# Reshaping a minibinder against a DUF386 domain-containing protein

The binder covers a patch of the target made of an exposed helix, the short turn and helix that follow it, and a neighbouring strand. Nonpolar side chains lie in the middle, with arginines, threonines and a glutamate around them. The target is a DUF386 domain-containing protein from Negativicutes, and the binder is a helical miniprotein of 76 residues.

Target sequence: MIYGNIHQQETYEFLPAAIRRCLTFARTPEFAALATGSHPIEGKECFVNIASYTTKPEAECSWEAHKDYLDIHILSEGSEYIDIAFLENMKLGAYHKDSDYQEVTGKSQARVLLQPGDFLICFPEDGHKPGIAAETPAPLKKGIFKVRI

Starting binder sequence: SDEIRRLREEVRRRSGAELSELVLRAMLRHFRRKYGPDFSVEDAARIVEERGPISVFFEKAPEYEEEEREARRRRR

Co-folded model of the target and the binder:
């Protein structure tokens, strides 16, 4: 997993081009203006899901992981905590192949705060629990880029 | 410039997309590197219509990064 900010361009030049392009797009007004829903980028190799929702108490949030894609979570509005843990230390539930969704349970190892422009990259080994209210429940908008592995 | 304004208008007319100036500059820079310096605004807008602006942007991410750097240098 990689936690950073989209405006630190030089810091992230080492990343693969497929990931860097997503961070570059996130700096554009076009990204900020995208409507909620799924937006294709490069066939099945890359797409972005624009989500808008109200954050919740940690106990109401769900752990997840993905097998076929890495995630890049980038906030455009609001804030959230994302709990993280290495999938090796967690219990796997059902895997939903059609949505590339791995149900996961276990103990959090760390928590990150995302604010507008912050990102979290989650690889298949990275269990994550997004949507946690930083203070009180509040609305957010974010992009979740999916890059095929 | 007049070329970027024309490209914006053609992209809007063909595809309904409203693109920012830096994105339009990056697209034109990329297409002219690939197809030659006389590659027209009309042909660029046609490619954007056919492939979609997000997909075309992702081909031109390096050129967009160049335009960002140049835009920062020009700020007063």
């Amino acid at each position: 997993m990689i936690y950073g900010n989209i405006h630190q361009q030089e810091t992230y030049e080492f990343l693969p081009a497929a990931i860097r392009r997503c961070l570059t797009f996130a700096r554009t007004p076009e990204f900020a203006a995208l409507a909620t829903g799924s937006h294709p980028i490069e066939g099945k190799e890359c797409f972005v899901n624009i989500a808008s929702y109200t954050t919740k108490p940690e106990a109401e949030c769900s752990w997840e992981a993905h097998k076929d894609y890495l995630d890049i979570h980038i906030l455009s509005e609001g804030s959230e905590y994302i709990d993280i843990a290495f999938l090796e230390n967690m219990k796997l539930g059902a895997y939903h192949k059609d949505s590339d969704y791995q149900e996961v349970t276990g103990k959090s190892q760390a928590r990150v705060l995302l604010q507008p422009g912050d990102f979290l990259i989650c690889f298949p080994e990275d269990g994550h629990k997004p949507g946690i209210a930083a203070e009180t429940p509040a609305p957010l908008k974010k992009g979740i880029f999916k890059v095929r592995i | 410039s007049d070329e970027i304004r024309r490209l914006r208008e053609e992209v809007r007319r063909r595809s309904g997309a409203e693109l920012s100036e830096l994105v339009l500059r990056a697209m034109l820079r990329h297409f002219r590197r690939k197809y030659g310096p006389d590659f027209s605004v009309e042909d660029a807008a046609r490619i954007v219509e056919e492939r979609g602006p997000i997909s075309v942007f992702f081909e031109k991410a390096p050129e967009y990064e160049e335009e960002e750097r140049e835009a920062r240098r020009r700020r007063r």

At the start, the binder's fourth helix lies along target residues R21 to T28 and reaches I41 on the strand, while a binder loop and the second helix meet target P29 and E30. Each round changes the parent sequence, meaning the best design so far. All structures and outcomes come from a prediction model and its scoring of the interface, with no experiment to confirm them.

## Round 1: F58→V + Y64→N + E65→H

The combination F58→V + Y64→N + E65→H scores far below the parent sequence. Binder F58 sits against target R21, C22, F25 and I41, Y64 covers target T24 and T28, and E65 hydrogen-bonds to that same T24. The variant cannot be placed reliably. Losing two aromatic rings and a carboxylate probably strips much of this face, though the three effects cannot be separated.

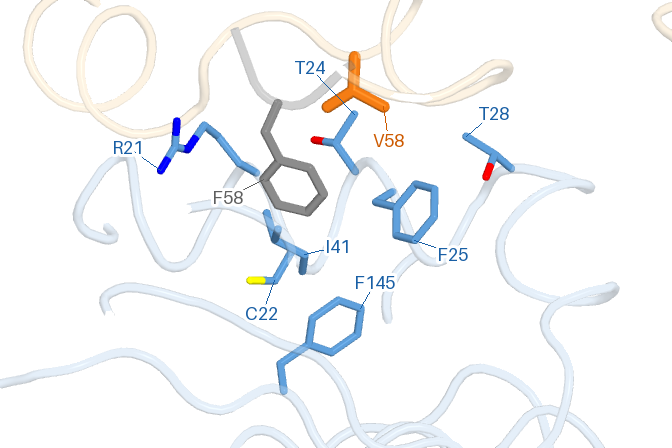
F58→V laid onto the parent pose near target R21, C22, F25 and I41, with the old side chain gray, the new one orange and target residues blue. The close-ups each come from a single predicted structure, whose polar contacts are dashed; some don't hold up in repeat predictions, and the text doesn't count them.

## Round 2: I54→L

With I54→L, the modelled interaction gets weaker. The isoleucine, early in the fourth helix, touches target F25 and I41. Leucine is just as nonpolar but branches one carbon further out, so it may fit these particular surroundings less well. The docking is too uncertain to show how.

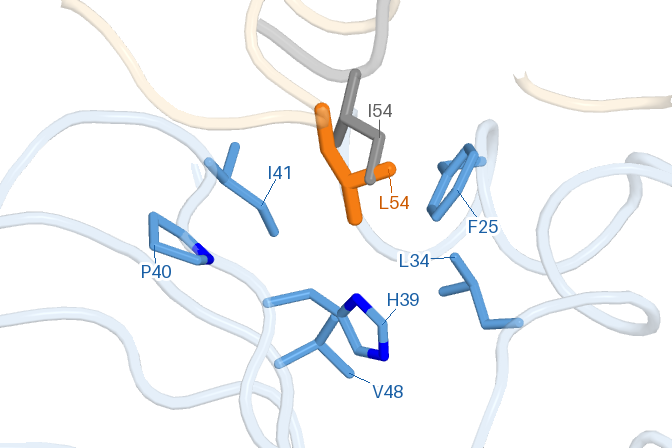
I54→L beside target F25, L34, H39 and I41.

## Round 3: E65→I + E68→L

E65→I + E68→L is far inferior by the score. These fourth-helix glutamates supply a hydrogen bond to target T24 and a salt bridge to target R27, respectively. Hydrocarbon side chains can make neither, which plausibly explains why the binder no longer settles in a definite position.

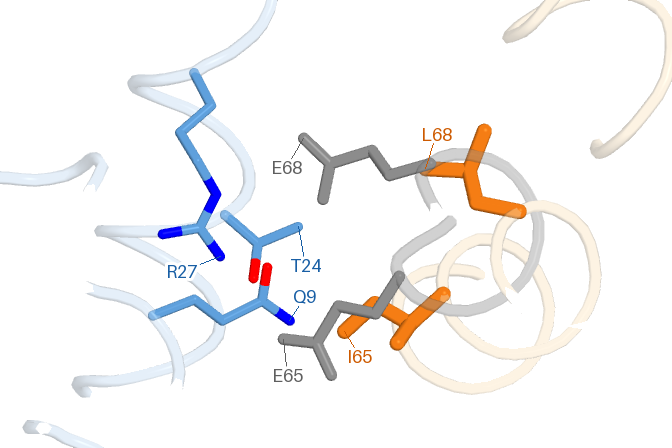
E65→I + E68→L with target Q9, T24 and R27.

## Round 4: P53→Y

P53→Y scores below the parent sequence. The proline, near the start of the fourth helix, has no consistent contact with the target, and the tyrosine variant has no dependable placement. The contacts leave this loss unexplained.

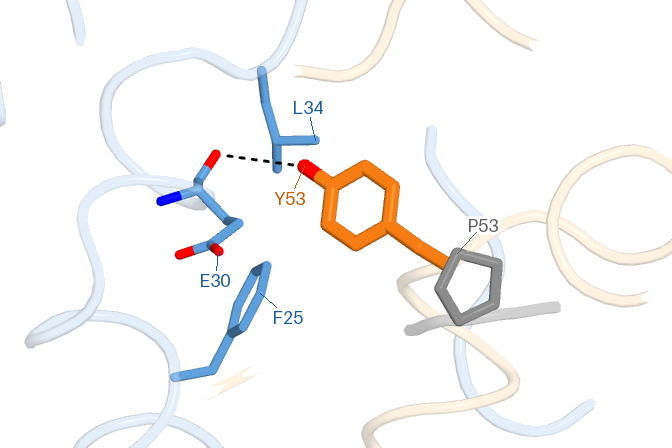
P53→Y near target F25, E30 and L34.

## Round 5: E65→Q

E65→Q makes the modelled interaction much weaker. Glutamine is nearly the same shape as glutamate and could in principle still hydrogen-bond to target T24, yet the binding mode becomes uncertain. I infer that the charge matters, perhaps because a carboxylate is the better acceptor and target R27 lies nearby.

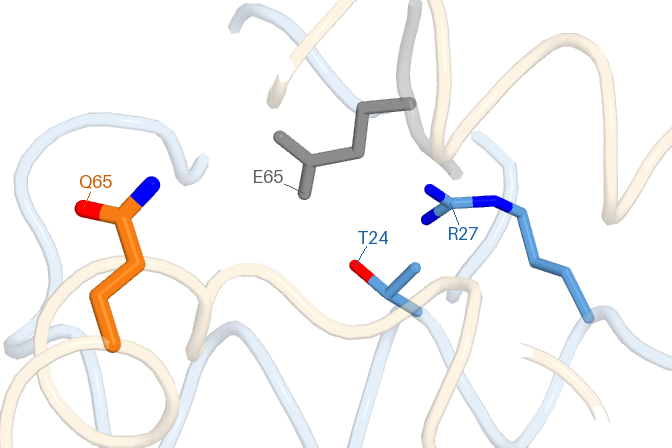
E65→Q superposed on the parent pose, with target T24 and R27.

## Round 6: S55→L + F58→W + R72→H

Together, S55→L + F58→W + R72→H score far below the parent sequence. Binder S55 hydrogen-bonds to the backbone of target I41, F58 occupies the nonpolar centre, and R72 only grazes target Q9. Leucine lacks the hydroxyl and tryptophan may crowd the centre, but without a trustworthy model of the complex both remain guesses.

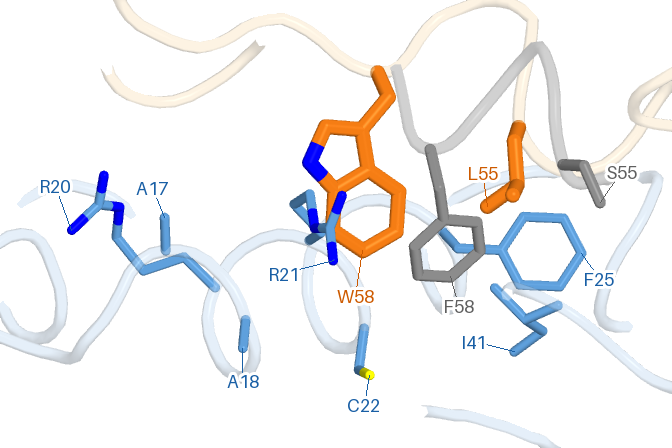
F58→W and S55→L laid onto the parent pose, near target R21, C22, F25 and I41.

## Round 7: E65→L

By the score, E65→L is far inferior. Leucine cannot keep the hydrogen bond to target T24, and no clear docking emerges. Since a neutral polar replacement and a nonpolar one each cost heavily on their own, this position seems to need its carboxylate.

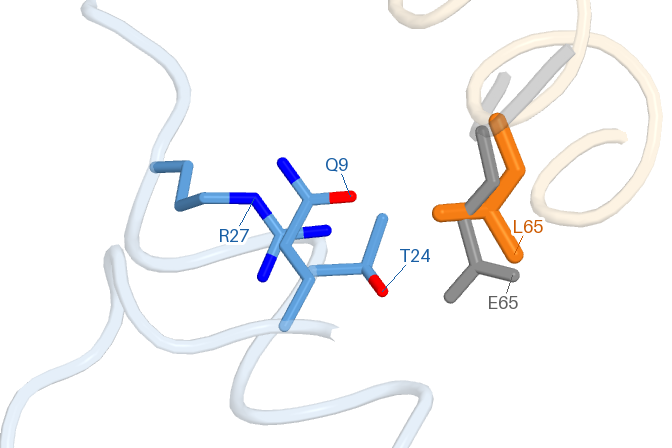
E65→L alongside target Q9, T24 and R27.

## Round 8: V23→M + S55→T + E65→H

The modelled interaction weakens with V23→M + S55→T + E65→H. Binder V23, in the second helix, rests against target E30, while S55 and E65 hydrogen-bond to the target's I41 backbone and T24. The new contacts cannot be read with confidence. Earlier rounds make the loss of E65 a suspect, although the longer methionine and branched threonine may also matter.

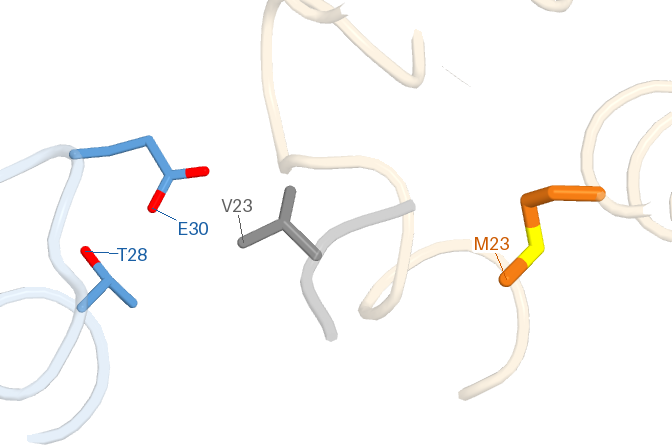
V23→M overlaid on the parent pose, with target T28 and E30.

## Round 9: D2→E + E18→D

D2→E + E18→D scores above the parent sequence, and both changes carry forward. Binder position 2 is in the first helix and position 18 in a loop, and neither holds a contact with the target before or after. Each keeps its charge and changes length by one methylene. The contacts offer no explanation, though D18 might influence the adjoining loop residues that meet target E30.

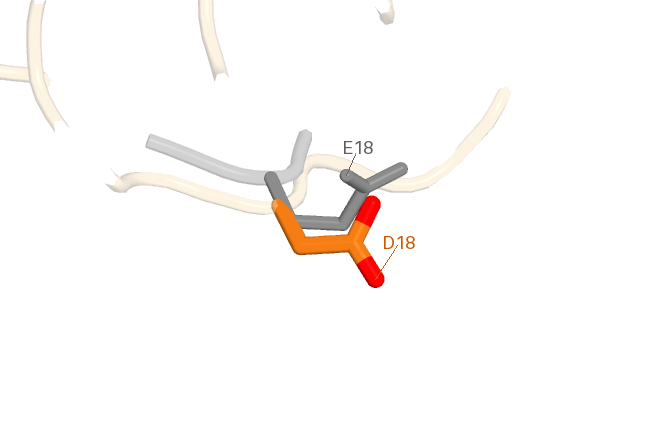
E18→D, with no target residue close enough to be drawn.

## Round 10: P53→Y + I54→L + R75→A

P53→Y + I54→L + R75→A is superior by the score and becomes the parent sequence. Where proline offered no lasting contact, Y53 now lies against target F25 and E30. Binder I54, which by this stage reaches target F25, L34, H39 and I41, gives way to a leucine that keeps all of these except L34. Position 75, near the binder's end, engages the target in neither form.

The added aromatic packing is an attractive explanation, but P53→Y and I54→L each lowered the score alone in the starting design. They may need each other, R75→A, or the changes from round 9, so no single change can take the credit.

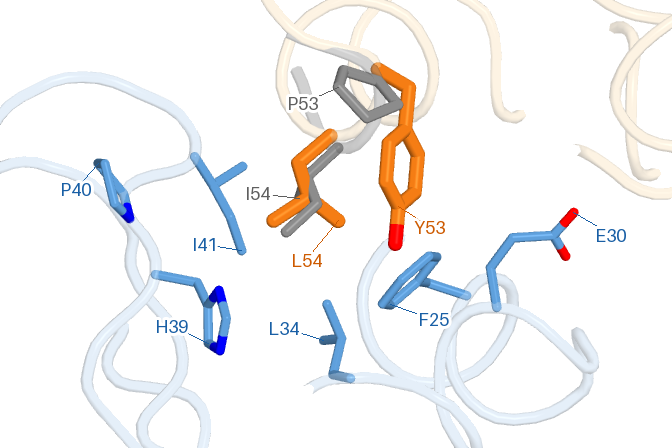
I54→L and P53→Y with target F25, E30, L34, H39 and I41.

## Round 11: V23→H

After V23→H, the modelled interaction is much weaker. The valine fits against target T28 and E30. Histidine gives up T28, hydrogen-bonds to the E30 backbone and extends to target A33 and L34. New contacts need not mean a better fit: the larger, polar ring may shift the binder or be costly to bury.

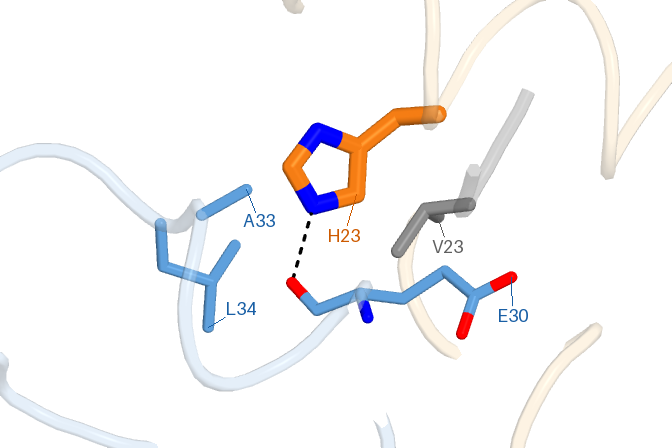
V23→H with the old binder laid onto the new pose, near target E30, A33 and L34.

## Round 12: S20→R

S20→R scores far below the parent sequence. This loop serine nestles against target P29 and hydrogen-bonds to target E30 through both backbone and side chain. Arginine might seem a natural partner for a glutamate, but the variant has no well-defined placement. The close approach probably depends on a short side chain with a hydroxyl.

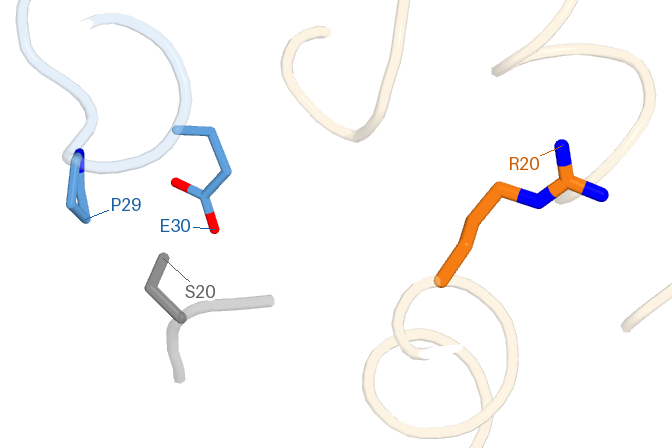
S20→R superposed on the parent pose beside target P29 and E30.

## Round 13: F57→V + F58→Q

The pair F57→V + F58→Q is far inferior by the score. The two binder rings flank target F25, with F57 also covering target T24 and T28, and F58 reaching target R21, C22 and I41. A small valine and a polar glutamine would presumably leave this surface poorly covered, and the predicted arrangement becomes unreliable.

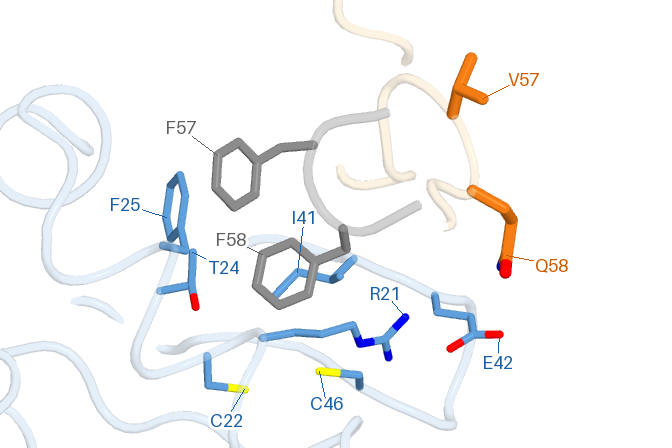
F58→Q and F57→V laid onto the parent pose, with target R21, C22, T24, F25 and I41.

## Round 14: E68→R

E68→R greatly weakens the modelled interaction. It replaces the salt bridge to target R27 with a second positive charge, and no convincing complex results. Repulsion, the missing bridge or both could be responsible, which agrees with round 3, where this glutamate was also removed.

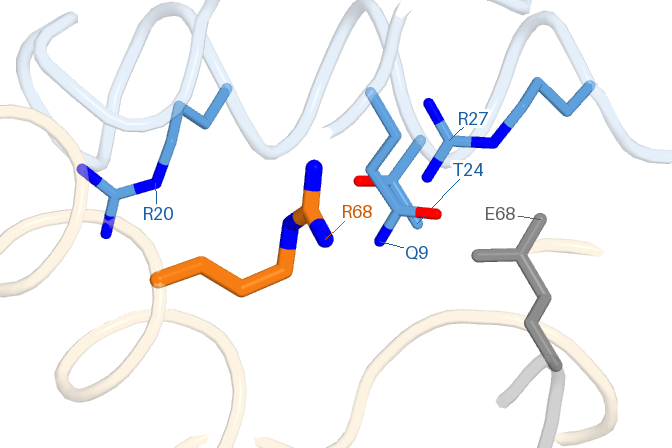
E68→R overlaid on the parent pose near target Q9, R20, T24 and R27.

## Round 15: K60→A

K60→A scores far above the parent sequence and is carried forward. Neither side chain makes a persistent contact with the target, so direct contacts do not account for the gain. Alanine may stabilize the fourth helix, which carries most of the interface. Removing a positive charge could also ease the approach to the target's arginines.

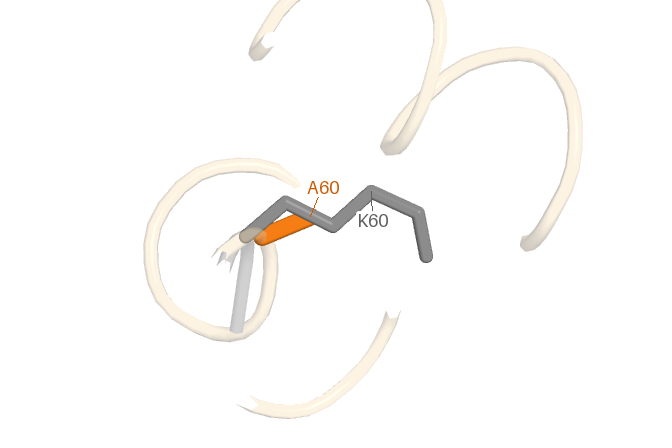
K60→A, with no target residue near enough to appear.

## Round 16: A61→L + R72→S

With A61→L + R72→S, the design is far inferior by the score. Leucine keeps the alanine's contact with target R21 and adds T24, while serine loses the arginine's glancing contact with target Q9. Elsewhere, binder V23, Y53 and F57 lose their packing against target T28, F25 and T24, respectively. This suggests that leucine wedges the surfaces apart, though its effect is not isolated.

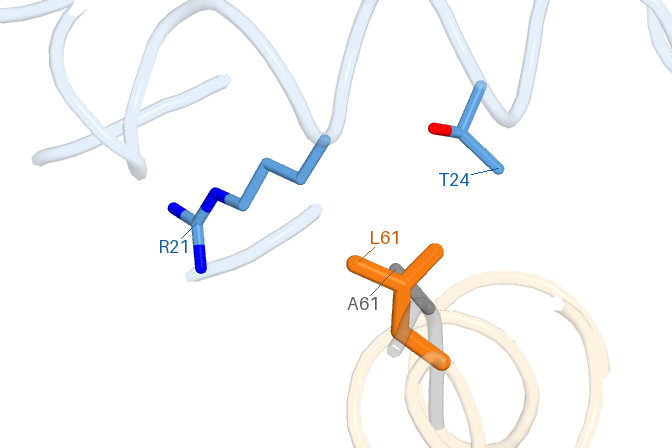
A61→L with target R21 and T24.

## Round 17: S20→Y + F57→Y + F58→W

S20→Y + F57→Y + F58→W leaves the modelled interaction much weaker. Y20 keeps its packing against target P29 and its backbone bond to E30, but loses the side-chain hydrogen bond. Y57 retains the old packing and bonds to the backbone of target T24 and F25.

W58 gains target A18, E42, C46 and a backbone bond to R21, but leaves F25 and F145. Binder P62 now meets target R21, and V23 loses target E30. The larger side chains appear to reseat the binder less favorably, with no one change clearly responsible.

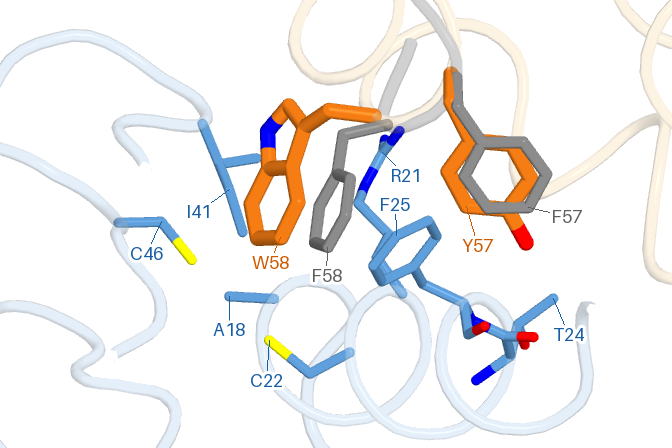
F58→W and F57→Y among target A18, R21, C22, T24, F25, I41 and C46.

## The final design and what the target wants

The best design comes from round 15 and carries D2→E + E18→D + P53→Y + I54→L + K60→A + R75→A. It scores far above the start, and its interface is predicted with confidence.

Final binder sequence: SEEIRRLREEVRRRSGADLSELVLRAMLRHFRRKYGPDFSVEDAARIVEERGYLSVFFEAAPEYEEEEREARRRAR

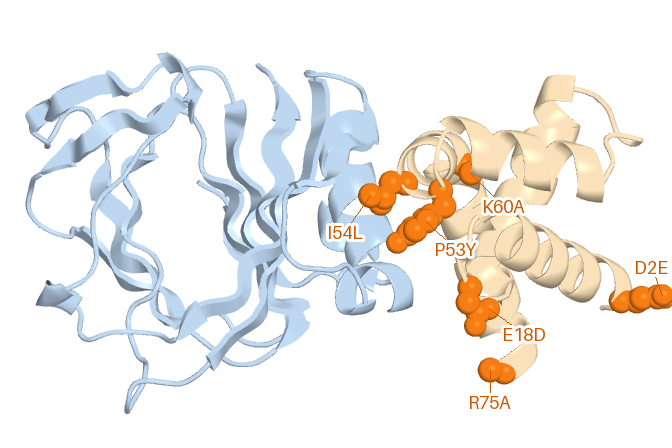
The whole final complex, with the target pale blue, the binder pale orange and side chains that differ from the start as orange spheres.

The predictions favor a nonpolar cluster around target F25, made of binder Y53, L54, F57 and F58. L54 extends it to target L34, H39 and I41, F58 reaches target C22 and F145, and Y64 covers target T24 and T28. Y53 and L54 are favored only in the combination in which they arrived.

Around that centre, the predictions favor glutamates at binder positions 65 and 68, facing target T24 and R27. Small side chains appear to suit the close approaches: S20 and V23, which join L19 against target E30, and probably A61 against target R21. Away from the interface, alanine is much preferred to lysine at binder position 60.

The changes to avoid, on this computed evidence, are neutralizing or reversing the two glutamates, enlarging the small residues, and replacing the central phenylalanines, although those rings were only ever changed alongside other positions.